Interviewer: The target is a lipocalin-like protein from Spirosoma: MKKQLAFLGGFVLLLSACSSSKSPVNRTDGKAVGTAGQTNAVNGVWRFVRNVGGAATSPDRKIKLIRDKHWMFSQCDPATNITLYHHGGTYLLDGNSYAETIDYANETTGGLIGQTYRYNINVVGDTMTLTGPFNEVWARVK

The starting antibody Fv, with each chain numbered sequentially, is: VH: QVQLQQSRAELARPGASVKMSCKASGYADYFNEIQWVKQRPGQALEWIGYINLNNGNTKNNQKFKDKATLTADKSSSTAYMQLSSLTSDDSAVYYCARRQMLREYWGQGTTLTVSS VL: DIVLTQSPAILSVTPGDSVSLSCRASQSVGRLFHWYQQRSHESPRLLITYARYSASGIPSRFSGNGSGTDFTLNINSVETEDFGMYFCQQNKGSVYTFGGGTKLEIK

Here is the predicted structure of the unmutated complex.
Amino acid sequence: MKKQLAFLGGFVLLLSACSSSKSPVNRTDGKAVGTAGQTNAVNGVWRFVRNVGGAATSPDRKIKLIRDKHWMFSQCDPATNITLYHHGGTYLLDGNSYAETIDYANETTGGLIGQTYRYNINVVGDTMTLTGPFNEVWARVK
Amino acid sequence: QVQLQQSRAELARPGASVKMSCKASGYADYFNEIQWVKQRPGQALEWIGYINLNNGNTKNNQKFKDKATLTADKSSSTAYMQLSSLTSDDSAVYYCARRQMLREYWGQGTTLTVSS
Amino acid sequence: DIVLTQSPAILSVTPGDSVSLSCRASQSVGRLFHWYQQRSHESPRLLITYARYSASGIPSRFSGNGSGTDFTLNINSVETEDFGMYFCQQNKGSVYTFGGGTKLEIK
Repeated sequence: MKKQLAFLGGFVLLLSACSSSKSPVNRTDGKAVGTAGQTNAVNGVWRFVRNVGGAATSPDRKIKLIRDKHWMFSQCDPATNITLYHHGGTYLLDGNSYAETIDYANETTGGLIGQTYRYNINVVGDTMTLTGPFNEVWARVK
Repeated sequence: QVQLQQSRAELARPGASVKMSCKASGYADYFNEIQWVKQRPGQALEWIGYINLNNGNTKNNQKFKDKATLTADKSSSTAYMQLSSLTSDDSAVYYCARRQMLREYWGQGTTLTVSS
Repeated sequence: DIVLTQSPAILSVTPGDSVSLSCRASQSVGRLFHWYQQRSHESPRLLITYARYSASGIPSRFSGNGSGTDFTLNINSVETEDFGMYFCQQNKGSVYTFGGGTKLEIK
């Protein structure tokens, strides 16, 4: 059994593992394990790519940070780099049900404090898709 | 590129209803909200309300709560405003608008004339 | 509702003059305050947003300042295309409101 580690096919498995590492990160049952595994998979710095079903890549600079029950969002004007929208807070994740609450904001979005936005979240590798009040595709910044 | 295209001018009689449209194209900001604004000849601008094109949520000026009904068709990115129980005071140009960060796009306006 | 009071109602100027338009809110709007231009037979055009940021494509001769209740739009060296109506607007309140307007006209 342990000599099978010397794999005639071991290096083939490494190549297969490299290929299969493209598989969905959150391939759990989506229950309690999904919460822990999904939380790890959702952690990251995410840049906005486009709307789901939308046309080309958006020119907007939107960044979302997600880690350990917290989230933060910033959007700046691409021509001036002025941050116009900034807010964040806490999130709840249960399977693919993702709910983020705005606990703090800058003046432009201060009227949204206390609101909760509920999404279906799907993370596949370095792609996060949020569907709900907004339909968004995000890419992980590496 | 045209961001907001409004429906054509309307002529109506008192007591009727009209429904005008605002078709959005291009890219929206975080809110994706279509604002509706009334302007009578020689008068200031008056905010009617807005509708969120993503989820259909509205905020309405209480002054217009029995006058204007805001709806949307998400699949066509089109906002609608229905004005009911028309009177001559409803004769105005009606604009729609949408913010994109440091840009704001305005429709060309829809002129409503209510004639007895 | 938050009332916005613009002054003066009419500004008569010669091209090349520098002018200031005033808008006062009946209660604080912070910086949730915007300036619009409307030329004859045109839709309104955003000039200044959040009290001080120029809208995209607006000439640098337009600037805004203020916070809370007192706001100013400045136009350095008025050009002939600048004549028309100017409105202030706030979106802090539950009802968004506009000022009554200042007409900028050629002297």

Designer: Every structure and effect on binding here is computed rather than measured.

Interviewer: What does the first trial, light-chain G30F in CDR-L1, do?

Designer: It is predicted to impair binding. The glycine only grazes target E107. The variant has no reliable pose, so its contacts cannot explain the result.

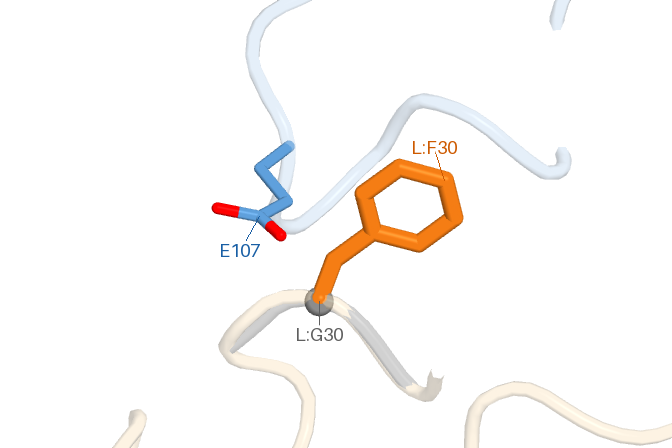
Light-chain G30F near target E107, overlaid on the parent's pose, with the old side chain gray, the new one orange and target residues blue. Throughout, dashed lines are the polar contacts of just the one model drawn; a bond that most other predictions lack is treated as absent in the text.

Interviewer: What about heavy-chain Y27V, in CDR-H1, with light-chain L32F?

Designer: The pair comes out behind in the prediction. The tyrosine rests against target loop residues S58 and P59, while the leucine brushes target E107 and T108. Valine may cover that loop less well, but the new pose is uncertain and either mutation could be responsible.

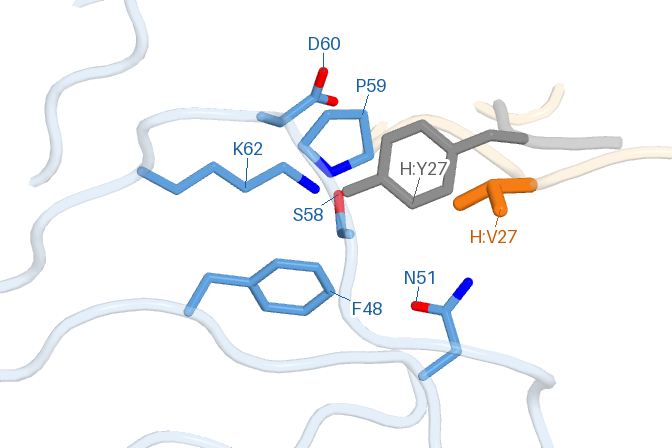
Heavy-chain Y27V near target S58, P59 and D60, overlaid on the parent's pose.

Interviewer: And heavy-chain Y27A/L102I?

Designer: That is predicted to be strongly deleterious. Alanine removes the ring lying on target S58 and P59, and isoleucine reshapes a CDR-H3 side chain that meets target D77 and L84. No dependable pose emerges to separate their effects.

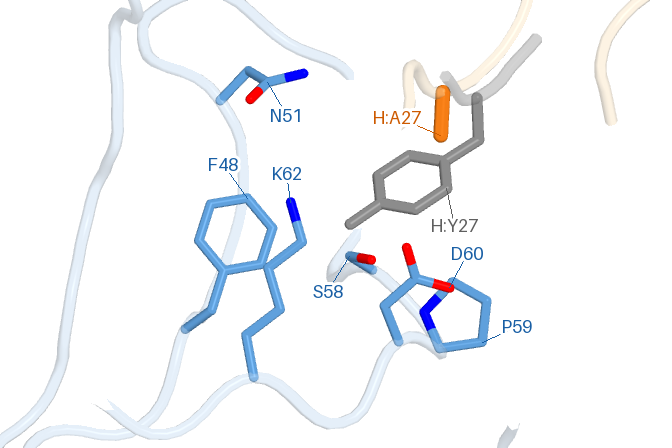
Heavy-chain Y27A near target S58, P59 and D60, overlaid on the parent's pose.

Interviewer: How does heavy-chain Y27S/F31L fare?

Designer: It is predicted to improve binding and becomes the parent. Serine trades the ring's packing for a hydrogen bond to target N51, while leucine keeps phenylalanine's contacts with target Y85, T109 and L112.

The pose shifts. Heavy-chain Y30 gives up packing with target Y85 and a hydrogen bond to H87, but now bonds to E100 and lies against Y117. Heavy-chain N55 gains a hydrogen bond to target Q115, and light-chain R31 loses its salt bridge to target E107. The smaller leucine may let the loop settle differently, though this trial cannot apportion credit.

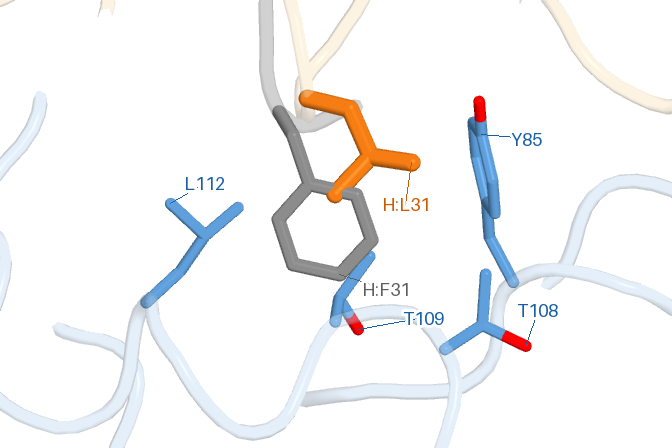
Heavy-chain F31L beside target Y85, T109 and L112, with the old binder overlaid on the new pose.

Interviewer: What follows from heavy-chain L102R with light-chain R31I?

Designer: These come out ahead in the prediction, and both join the parent. Arginine keeps leucine's contact with target L84 and adds a salt bridge to D77, its long stem and charged tip suiting these unlike neighbours. Light-chain R31 has no stable partner in the parent, whereas isoleucine nestles against target E107, with a backbone hydrogen bond.

The pose moves again. Heavy-chain D29 switches its hydrogen bond from target Y85 to Q75 and nears the like-charged D60, while heavy-chain Y30 gains a backbone bond to target Y117. Either mutation could drive the gain.

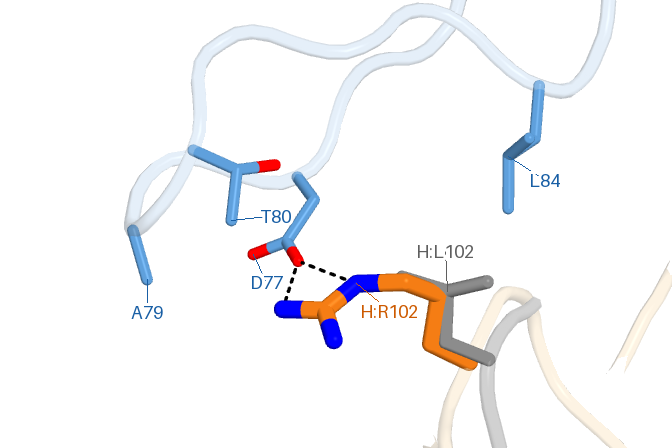
Heavy-chain L102R beside target D77 and L84.

Interviewer: What happens with heavy-chain G26L and light-chain Y50H?

Designer: They are predicted to impair binding severely. The glycine skims target A56, and leucine finds no lasting contact. In CDR-L2, histidine replaces tyrosine's packing on target T108 with a hydrogen bond. The pose shifts, giving light-chain K92 a salt bridge to target E107 but parting heavy-chain A28 from target F134 and heavy-chain D29 from target Q75. The new polar contacts apparently do not compensate.

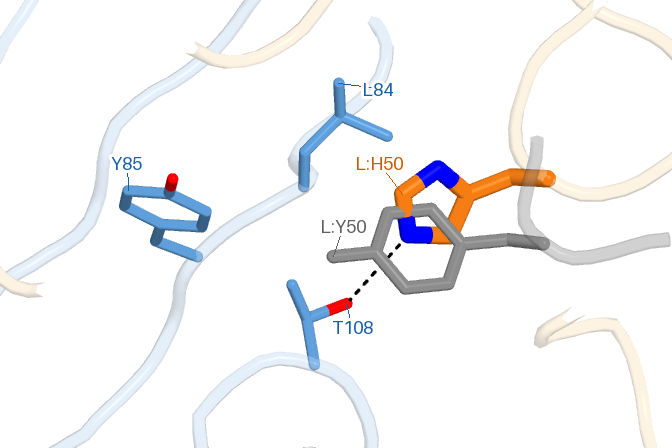
Light-chain Y50H near target L84, Y85 and T108.

Interviewer: What about heavy-chain S27Y, restoring the starting residue?

Designer: This is predicted to be beneficial and is carried forward. In the parent, serine touches target S58, whereas tyrosine spreads across A56, T57, S58 and P59. A broad ring probably covers this loop better, which suggests that the earlier Y27S/F31L gain owed more to the leucine.

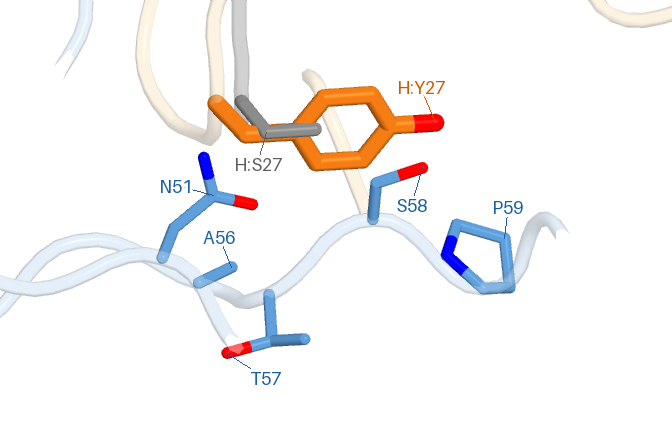
Heavy-chain S27Y against target A56, T57, S58 and P59.

Interviewer: And heavy-chain Y27A/L31P?

Designer: The prediction puts it far behind. Alanine keeps target T57 and S58 but lets go of A56 and P59. Proline hardly reaches target Y85 and L112, loses T109, and may constrain the loop's backbone. Heavy-chain Y30 also loses its hydrogen bond to target K64 and its packing with W71, so the disruption seems to spread.

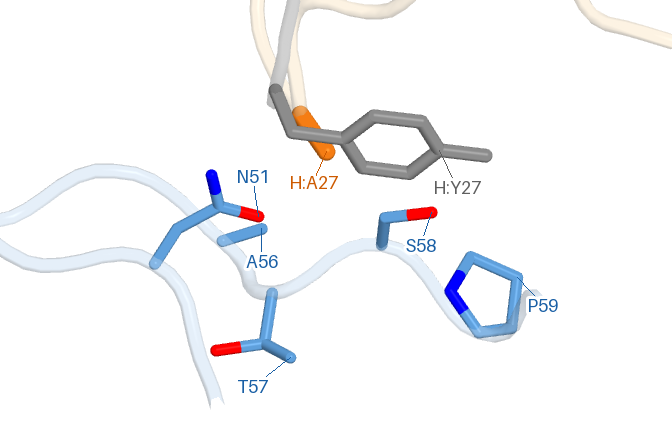
Heavy-chain Y27A beside the target loop from A56 to P59.

Interviewer: What does heavy-chain Y30L do?

Designer: It is predicted to be highly deleterious. The tyrosine sits among target W71, F73, H87, Y117 and F134, hydrogen bonds to K64 and E100, and makes a backbone bond to Y117. Leucine merely contacts target L112 and F134, and in CDR-H2, heavy-chain N54 and N55 lose target P133 and Q115 respectively. This site appears to need more than hydrophobicity.

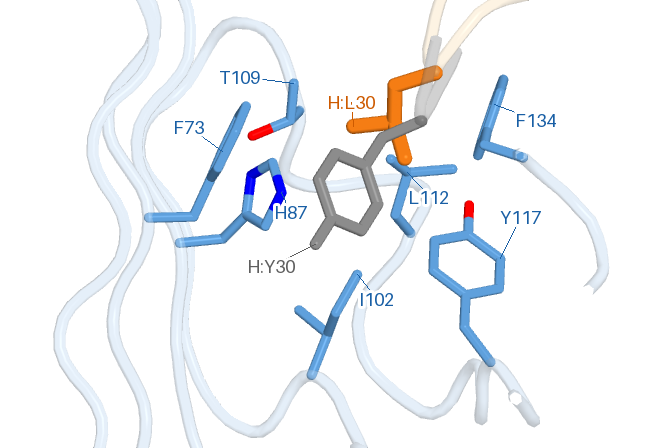
Heavy-chain Y30L among target F73, H87, L112, Y117 and F134.

Interviewer: How about heavy-chain M101L, in CDR-H3?

Designer: Predicted binding is greatly impaired. Leucine retains methionine's contacts with target Q75, L84 and Y85, including the backbone hydrogen bond to Y85, but misses D60, C76 and D77. Heavy-chain D29 also loses its salt bridge to target K62. A long, flexible side chain probably fits where a branched one cannot.

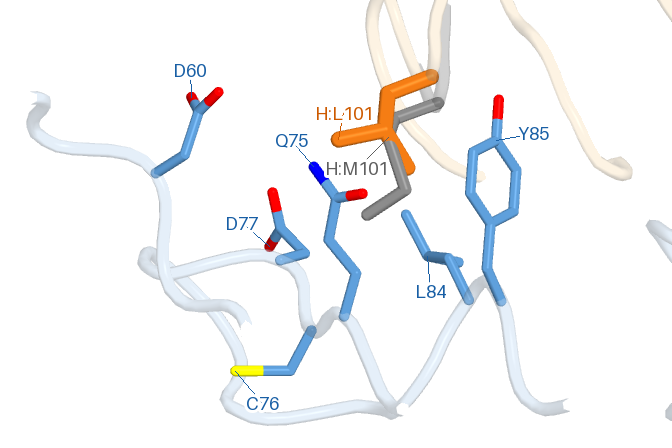
Heavy-chain M101L among target D60, Q75, C76, D77, L84 and Y85.

Interviewer: What about heavy-chain D29N with light-chain L32Y?

Designer: They come out far behind in the prediction. The aspartate lies near the like-charged target D60 and E136, but forms a salt bridge with K62 and a hydrogen bond with Q75. Asparagine would remove the attraction along with the repulsion, while tyrosine adds bulk where leucine meets target E107. Without a trustworthy pose, the cause stays open.

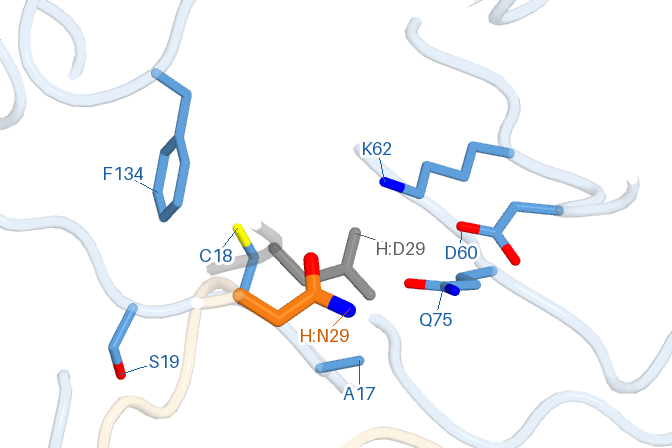
Heavy-chain D29N near target D60, K62 and Q75.

Interviewer: And light-chain G30E/Y50L?

Designer: The predicted effect is strongly deleterious. Where glycine scarcely meets target E107, glutamate brings a like charge close, and light-chain I31 loses its backbone bond to that residue. The parent's tyrosine spans target L84 and T108, but leucine reaches only T108. Repulsion and lost packing could both contribute.

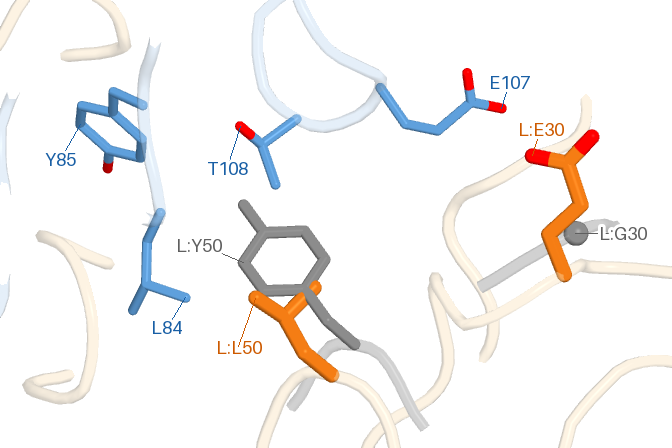
Light-chain G30E/Y50L near target L84, Y85, E107 and T108.

Interviewer: Where does heavy-chain Y30I land?

Designer: It falls behind the parent in the prediction. Isoleucine contacts target Y85, H87, L112 and Y117, but loses tyrosine's hydrogen bonds and its packing with W71, F73 and F134. Heavy-chain D29 exchanges its salt bridge with target K62 for a hydrogen bond to Y85. Keeping target H87 and Y117 may explain why the drop is smaller than with leucine.

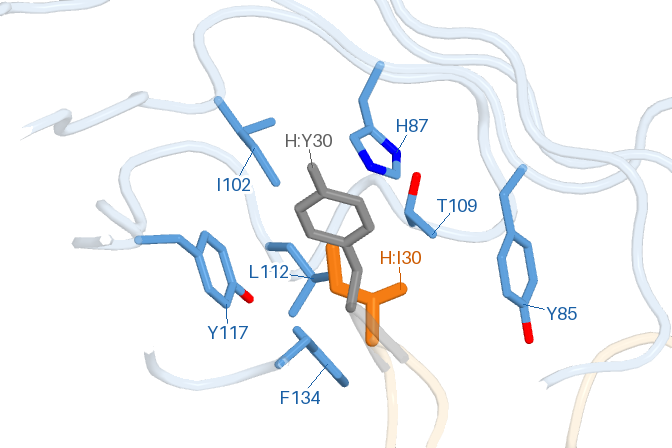
Heavy-chain Y30I among target Y85, H87, L112, Y117 and F134.

Interviewer: What comes of heavy-chain A28M/R103Y?

Designer: The pair is predicted to impair binding sharply. The small alanine sits against target F134, while the arginine lies on target P59 and forms a salt bridge with D60. Methionine might crowd its site and tyrosine cannot supply the charge, but the pose is too uncertain to confirm either idea.

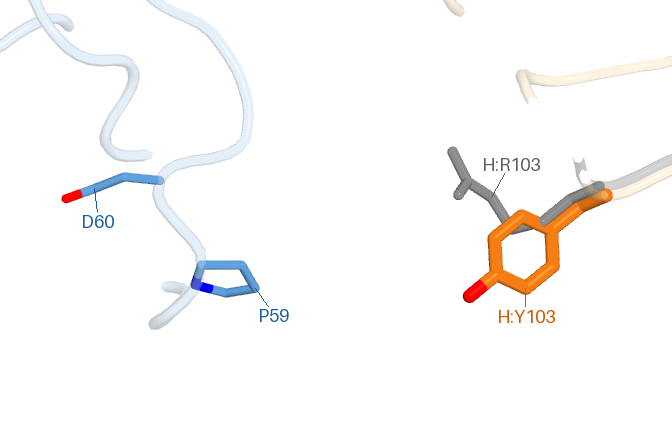
Heavy-chain R103Y near target P59 and D60.

Interviewer: How does heavy-chain A28E with light-chain Y50N compare?

Designer: It comes out far behind in the prediction. Glutamate still touches target F134, as alanine does, while asparagine swaps the ring's packing on target L84 and T108 for a hydrogen bond to T108. Heavy-chain D29 loses its bridge to target K62, and heavy-chain Y30 its bonds to target K64 and Y117. The added charge may unsettle CDR-H1, though the lost ring could matter as much.

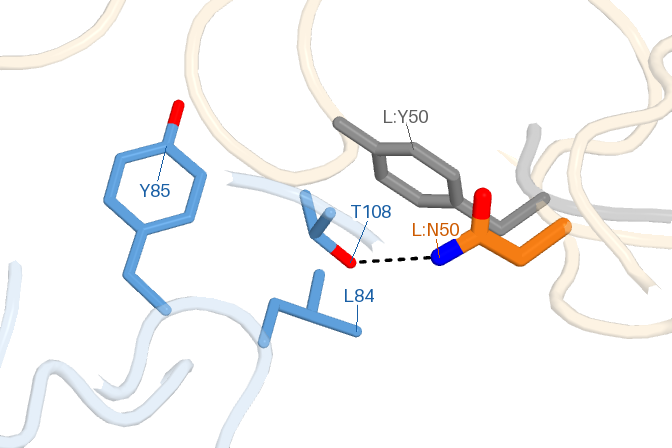
Light-chain Y50N near target L84, Y85 and T108.

Interviewer: And heavy-chain Y27I/R103F?

Designer: This is predicted to be very deleterious. Isoleucine leaves the target loop from A56 to P59 and touches N51 instead. Phenylalanine finds no consistent partner, giving up arginine's contact with target P59 and salt bridge with D60. Heavy-chain D29 moves from target K62 and Q75 to Y85. Both mutations loosen the hold on one target loop, so both may contribute.

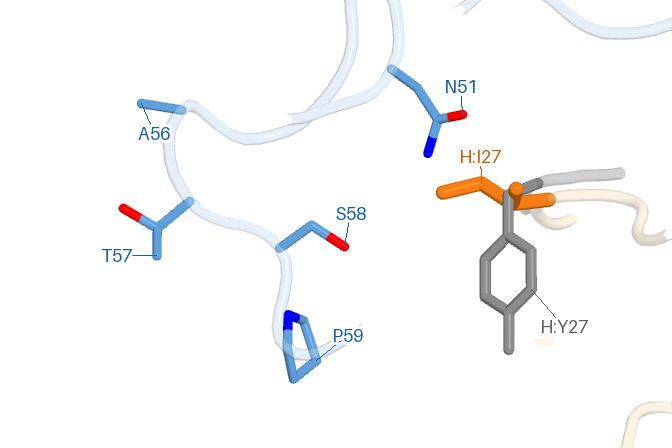
Heavy-chain Y27I near target N51 and the loop from A56 to P59.

Interviewer: What about heavy-chain Y30F with light-chain Y50F?

Designer: Together they are predicted to impair binding greatly. Each loses just a hydroxyl. Light-chain F50 keeps target L84 and T108 and adds Y85. Heavy-chain F30 contacts target Y85, H87 and F134 in a shifted pose, without the hydrogen bonds or the packing on W71, F73 and Y117. That points to heavy-chain position 30 as the likelier cause, although neither mutation is tested alone.

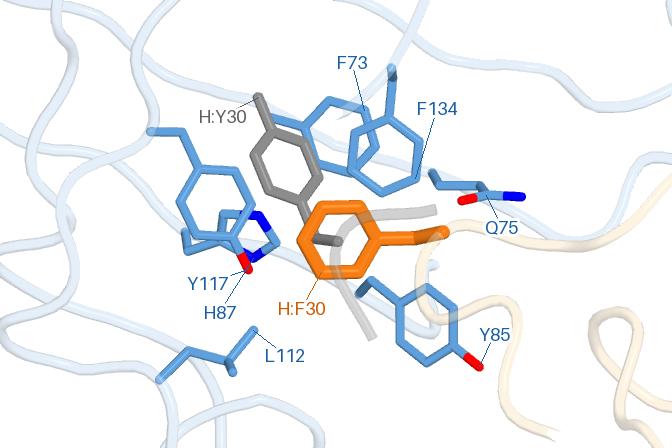
Heavy-chain Y30F near target F73, Y85, H87, Y117 and F134.

Interviewer: Which design is best overall?

Designer: The parent that carries heavy-chain F31L/L102R and light-chain R31I, with heavy-chain Y27 restored. It comes out far ahead of the start in the prediction, and its interface is modelled with confidence.

Its sequence is: VH: QVQLQQSRAELARPGASVKMSCKASGYADYLNEIQWVKQRPGQALEWIGYINLNNGNTKNNQKFKDKATLTADKSSSTAYMQLSSLTSDDSAVYYCARRQMRREYWGQGTTLTVSS VL: DIVLTQSPAILSVTPGDSVSLSCRASQSVGILFHWYQQRSHESPRLLITYARYSASGIPSRFSGNGSGTDFTLNINSVETEDFGMYFCQQNKGSVYTFGGGTKLEIK

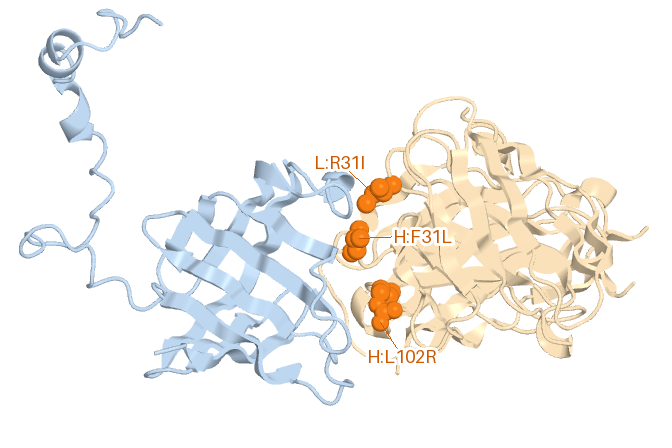
The whole final complex, with the target pale blue, the binder pale orange and side chains that differ from the start as orange spheres.

Interviewer: So what does this target want from a binder?

Designer: The predictions favor an interface carried mainly by CDR-H1 and CDR-H3. Single mutations give the clearest evidence, supporting heavy-chain Y30 in the aromatic cluster beside target K64 and E100, heavy-chain Y27 across the A56 to P59 loop, and flexible heavy-chain M101 reaching from target D60 to Y85.

Paired mutations give less certain support for the rest. On the heavy chain, they favor a small A28 by target F134, an acidic D29 facing target K62, a hydrophobic L31 against target Y85 and L112, and basic R102 and R103 opposite target D77 and D60. On the light chain, they favor I31 against target E107 and a ring at position 50 across target L84 and T108.

The predictions discourage shrinking those rings, removing the hydroxyl of heavy-chain Y30, branching heavy-chain position 101, neutralizing the salt bridges, or placing extra bulk or negative charge beside target E107.